Designing a minibinder for Pseudomonas adenylate kinase

A tryptophan on a strand, with its backbone open to hydrogen bonding, was the landmark of this site on our target, adenylate kinase from Pseudomonas. None of these binders was made or tested, and every structure and binding effect is a prediction.

The target sequence was: MDLRRTLIIGNSGSGKSWLASRMARSLKVPWIDLDRIHWLSDKHSIPRPGSHVLALARVAADEERWVIEGVYGWIISEIIHRATTLIWLCVEDQECVANIRQRETKDDDRLLAMLEWAASYRSREGDSGYAGHRRLFNGFGGSKIQLAGRDEMAGLICSLRQT

The starting binder, 83 residues long, was: QPSAEELREALDELREAFEDGEYDERELVEKYAEKFGGNPFFQAILRQMLAILDDSDDDDDDDNVRIQFKFLVKMFEKYLEQQ

Modelled complex:
Amino acid sequence: MDLRRTLIIGNSGSGKSWLASRMARSLKVPWIDLDRIHWLSDKHSIPRPGSHVLALARVAADEERWVIEGVYGWIISEIIHRATTLIWLCVEDQECVANIRQRETKDDDRLLAMLEWAASYRSREGDSGYAGHRRLFNGFGGSKIQLAGRDEMAGLICSLRQT
Amino acid sequence: QPSAEELREALDELREAFEDGEYDERELVEKYAEKFGGNPFFQAILRQMLAILDDSDDDDDDDNVRIQFKFLVKMFEKYLEQQ
């Protein structure tokens, strides 16, 4: 399995950053969160212009070795041709919701929006929901892995230490 | 919004700090994460570098910071070439 350029996709709360950080550390490659490229702040409140986002994604993906993760299908579609491996974290929506609740300490309107977004992954229309990610996964011609939860993610990380 | 000149100066300072070990890398990363809030490259990568620094219980932490730093420098150079 060619892990030079690994793209990780999935819902908010699915564990993308947990997996991406550990893979990048093990493989000794940089890690990019597309969410941070898309938003002007850590709190996901102000999106950047789309043309700037795509230009930044392209520059990152032009490198030879990386781990890139994200939820936004329109950004992912721009760079997926560079990936050598595609990982889809296809976690149940309510598990994603629970993971977000466990992680977040402040119960405000932003958290509620995050929970509603995560809860709708399988019904979400467009490129950034389950159907959009499934299309990207099914169409990908390189090495690909679908994972359903933390145990399978941990198994993958463990296997990297043995190779 | 920082100018291209300001970004180049920041890159030179980060490069010198990385090569010479004269400055606290966390302090410089925090400085430029706040200063370059309007530049998506630096904001995205610098915020990830801060997250790595916060999770600093591992002997590999310095290696991870160096890898992200080298990536940031290279992406910034490519971004400037396209301007």

The binder's third helix ran past that tryptophan, W31, and the target's R36 and D42. Its fourth helix stretched from the target's R25 and K28 across P30 and I32 to V59 and E63. Each round made replacements in the parent, meaning the best design so far.

Round one combined R47E and Q82D. On helix three, R47 had formed a salt bridge with the target's D42, while Q82, on helix four, had grazed target V59. The pair was predicted to be neutral, and the parent stayed. E47 bridged to target R36 but sat near the like-charged D42, so attraction and repulsion may have cancelled. D82 just reached target A55.

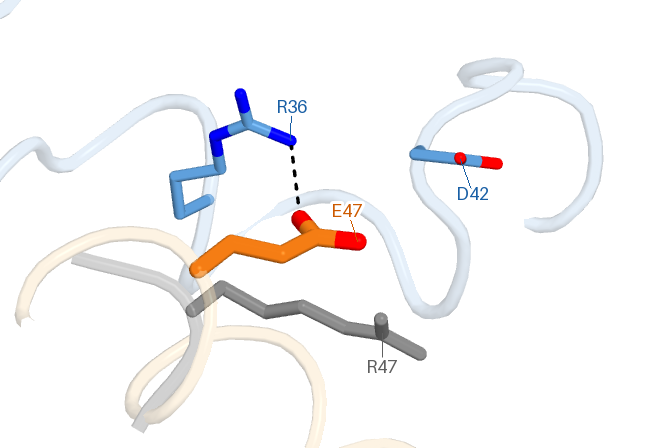
R47E beside target R36 and D42, with the old side chain gray, the new one orange and target residues blue. These views use one predicted model apiece and draw its polar contacts as dashes; some don't hold up in repeat predictions, and the text doesn't count them.

Round two made M75D and Q82S on helix four, where M75 had rested against the target's V59 and A60 and Q82 had brushed V59. The result was a large predicted loss. No reliable pose emerged. A carboxylate on that nonpolar patch was a plausible cause, though the replacements were not separated.

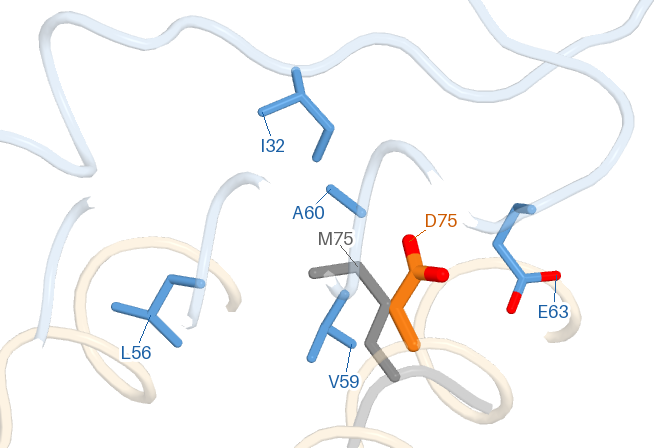
M75D laid onto the parent's pose, near target I32, L56, V59, A60 and E63.

Round three made D63E alone, lengthening a helix-four residue that had only skimmed the target's K28. This variant outperformed the parent in silico and took its place. The binder's E63 lay against K28 and formed a salt bridge, presumably helped by the extra methylene. Binder Q48 also gained a hydrogen bond to target R36.

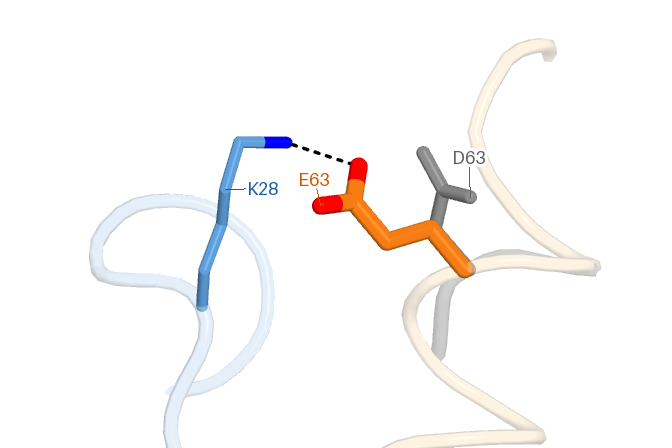
D63E beside target K28.

Round four brought P40H and I52V to helix three. P40 had lightly touched the target's L40 and R48, and I52 had leaned on W31. The computed effect was negligible, and neither was kept. H40 nestled against target L40 and H52, its backbone hydrogen bonding to R48, while the shorter V52 lost steady contact. One change may have offset the other.

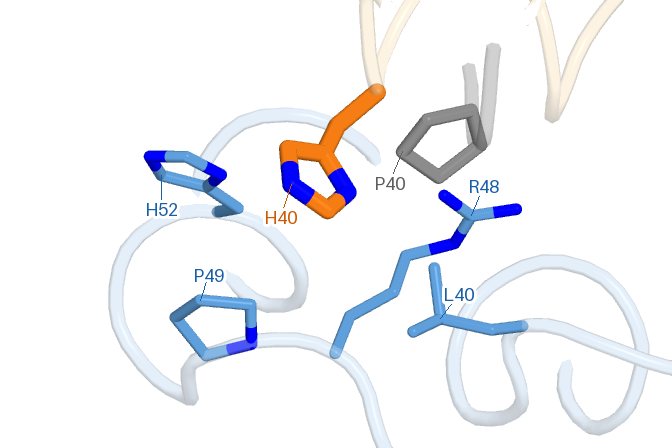
P40H among target L40, R48, P49 and H52.

Round five paired E63D with L72F on helix four. The binder's E63 had packed and bridged with target K28, and L72 had grazed target I32. The variant ran level with the parent in silico and was set aside. D63 kept the bridge without the packing, F72 found no steady partner, and binder Q48 lost its hydrogen bond to R36. The contacts did not explain why reversing round three cost so little here.

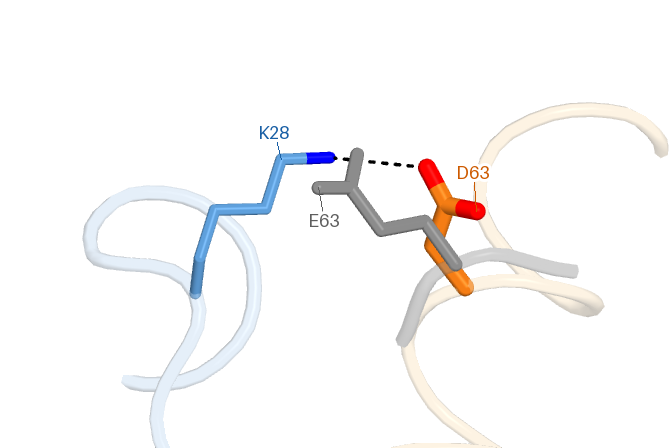
Binder E63D beside target K28.

In round six, A44V and D55N changed helix-three residues that had faintly contacted the target's R36 and R25, respectively. Neither gain nor loss was predicted, so the parent stood. Both new side chains made only glancing contacts, probably too light to matter, and binder F41 slipped off target L56.

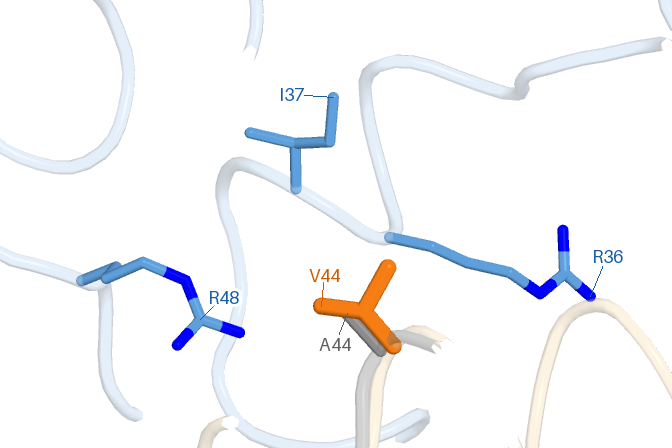
A44V near target R36, I37 and R48.

Round seven introduced F71R and M75K on helix four. F71 had sat among the target's P30, I32, A60 and E63, and M75 against I32, V59 and A60. The pair was computed to be highly unfavorable. The binder could not be placed with confidence, likely because charged groups are costly to bury against a mostly hydrophobic surface.

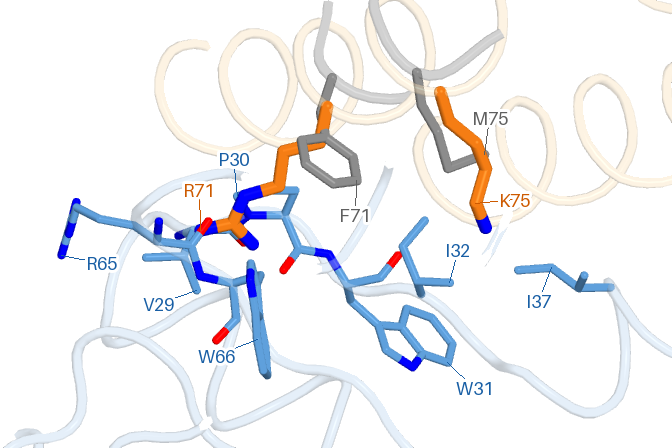
F71R and M75K laid onto the parent's pose, near target residues including P30, W31, I32 and R65.

Round eight tried F41L and F71I. On helix three, F41 had covered the target's H52 and L56, while F71 had occupied its patch around P30 and I32. This variant badly underperformed in silico and gave no trustworthy pose. Both new residues were nonpolar, suggesting that size or shape also mattered at one or both positions.

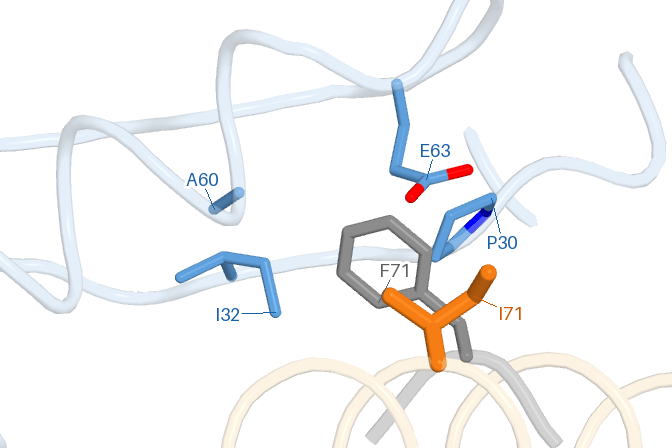
F71I among target P30, I32, A60 and E63.

Round nine combined P40H with N64F. P40 had skimmed the target's L40 and R48, and N64, on helix four, had lain against R25. A predicted gain made this the new parent. H40 still touched only lightly, but F64 spread over target A24 and R25, and binder Q68 gained a hydrogen bond to the backbone of V29. The ring plausibly suited the alanine and the arginine's hydrocarbon stem.

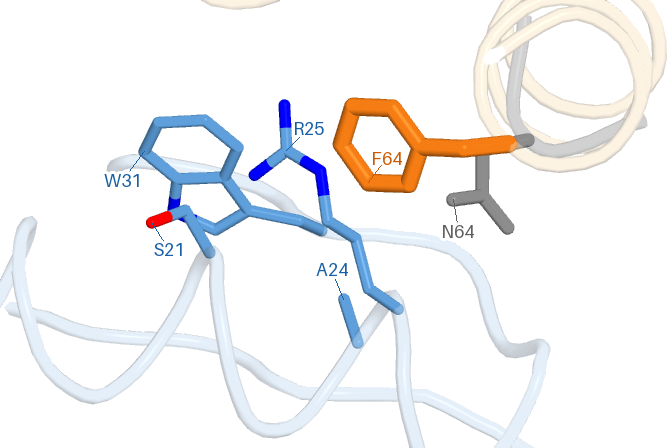
N64F near target S21, A24, R25 and W31.

Round ten made Q68N and K74R on helix four. Q68 had contacted the target's P30 and hydrogen bonded to the backbone of V29 and W31, and K74 had bridged to target E63. The pair was predicted to be beneficial and was carried forward. N68 retained the P30 and W31 contacts, and R74 retained the bridge. Farther away, binder H40 met target H52, and Q43 hydrogen bonded to R48 and the L40 backbone, so the benefit may have come from a subtle reseating.

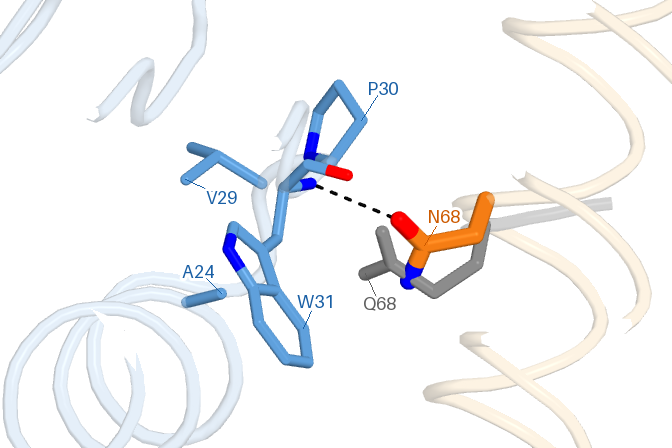
Q68N near target A24, V29, P30 and W31.

Round eleven tried R47A and L72Y. R47 had bridged to the target's D42, lain along R36, L40 and S41, and hydrogen bonded to the backbone of R36 and W39. L72 had barely reached I32. The prediction was essentially unchanged, and the parent remained. A47 kept only packing against R36, whereas Y72 met I32 and bonded to the W31 backbone. Those additions, with relief of repulsion from target R36 and R48, may have balanced the losses.

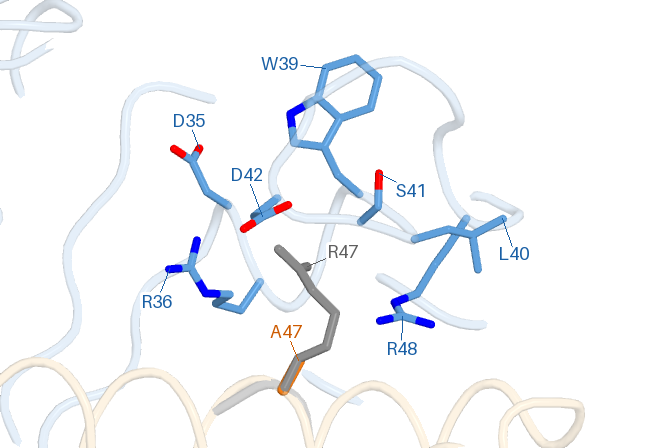
R47A near target residues including R36, W39, D42 and R48.

Round twelve made L14V and F41V. L14, on helix one, had no steady target contact, and F41 had rested on the target's A55 and L56. The combination was computed to be favorable and became the parent. V14 stayed off the interface, while V41 met target H52 and L56. Binder A44, M75 and Y79 picked up target R48, I32 and A55, respectively, though other packing was lost. Perhaps the smaller V41 let the helices settle, but V14 could also have contributed.

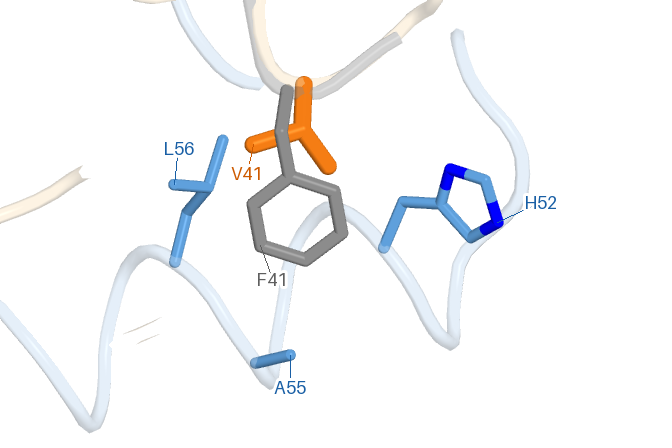
F41V near target H52, A55 and L56.

Round thirteen made F64Q alone, replacing a ring that by then lay against the target's R25 and W31. It was predicted to be strongly deleterious. Q64 touched target A24 and R25 and even hydrogen bonded to the V29 backbone, but it left W31, and binder D55 lost its salt bridge and backbone hydrogen bond to R25. Apparently a new polar bond could not substitute for aromatic packing.

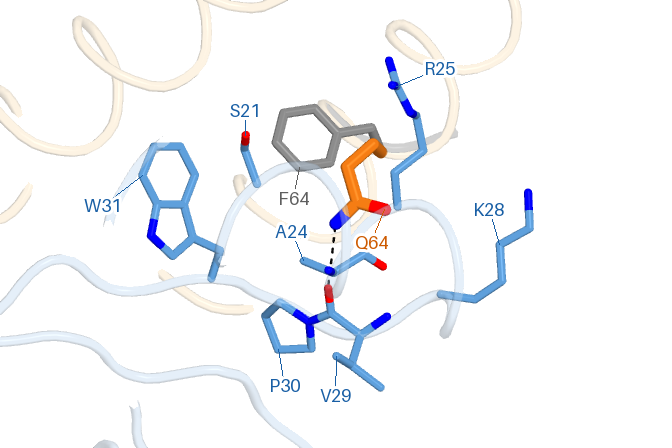
F64Q near target residues including A24, R25, V29 and W31.

Round fourteen introduced I52Y and I67W. The binder's I52 had leaned on target W31, and I67, on helix four, had fitted along K28, V29 and P30. A large predicted loss followed. Y52 kept W31 and bonded to its backbone, but W67 held only K28, and the binder's E63 lost its hold on that lysine. The added bulk may have pried helix four out of position, though neither replacement was tried alone.

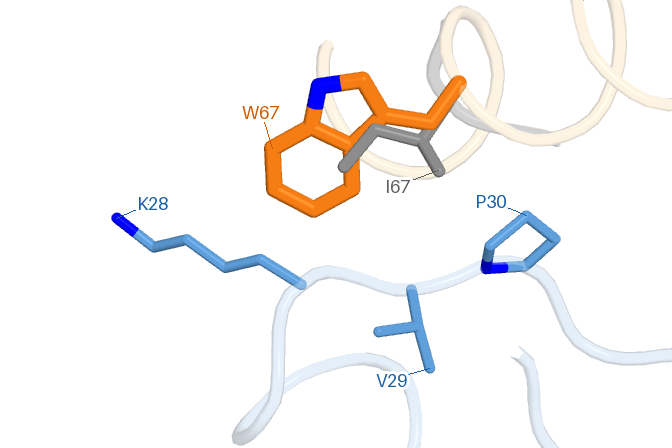
I67W beside target K28, V29 and P30.

Round fifteen made H40V and V41I on helix three. H40 had contacted the target's L40, P49 and H52, with a backbone hydrogen bond to R48, and V41 had touched H52 and L56. The variant underperformed the parent in silico. V40 kept L40 and the backbone bond but gave up P49 and H52, while I41 kept the same partners. Lost histidine packing, crowding by isoleucine, or both could have been responsible.

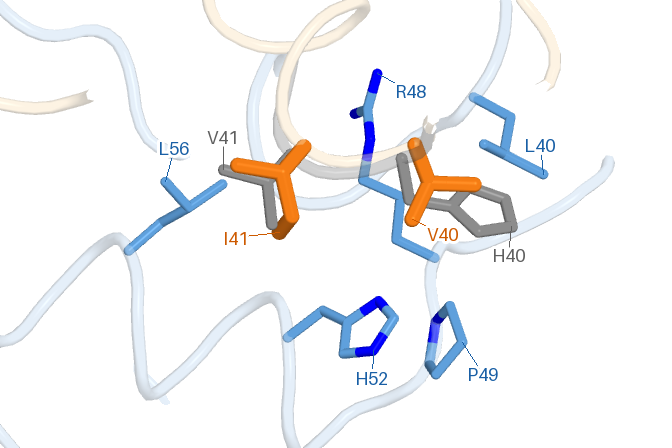
H40V and V41I among target L40, R48, P49, H52 and L56.

Round sixteen tried F64K, again replacing the ring that lay on the target's R25 and W31. This was computed to be unfavorable. K64 lost that packing and put a positive charge near R25, and binder D55 lost its backbone bond to that arginine. Since uncharged glutamine had fared even worse, the missing ring seemed a better explanation than repulsion alone.

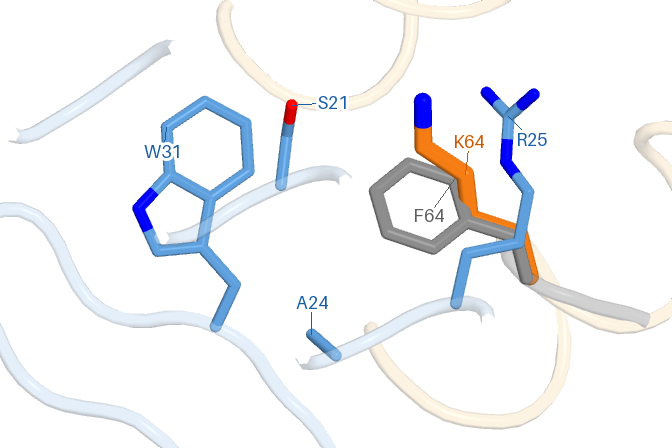
F64K near target S21, A24, R25 and W31.

The best design was therefore the one from round twelve, a large predicted gain over the start. It carried L14V, P40H, F41V, D63E, N64F, Q68N and K74R.

Its sequence was: QPSAEELREALDEVREAFEDGEYDERELVEKYAEKFGGNHVFQAILRQMLAILDDSDDDDDDEFVRINFKFLVRMFEKYLEQQ

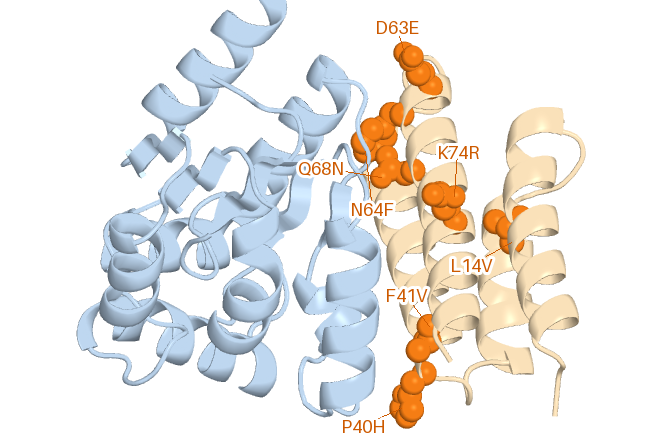
The final complex, with the target pale blue, the binder pale orange and side chains that differ from the start as orange spheres.

So what did this target want from a binder? On helix four, the predictions favored an aromatic ring at 64 against target R25 and W31, isoleucine at 67 along K28 to P30, and F71 and M75 over the nonpolar patch around I32 and A60. Polar contacts framed that core: glutamate at 63 reached target K28, an amide at 68 bonded to the W31 backbone, and basic residues at 74 and 78 paired with target E63.

On helix three, the predictions favored histidine at 40 and a compact valine at 41 near target H52, although that evidence came from paired replacements. Position 47 tolerated change despite its extensive contacts. The things to avoid, by these predictions, were polar side chains at 64, charges in the patch held by 71 and 75, trading both rings at 41 and 71 for aliphatic residues, and placing bulky aromatics at 52 and 67 together.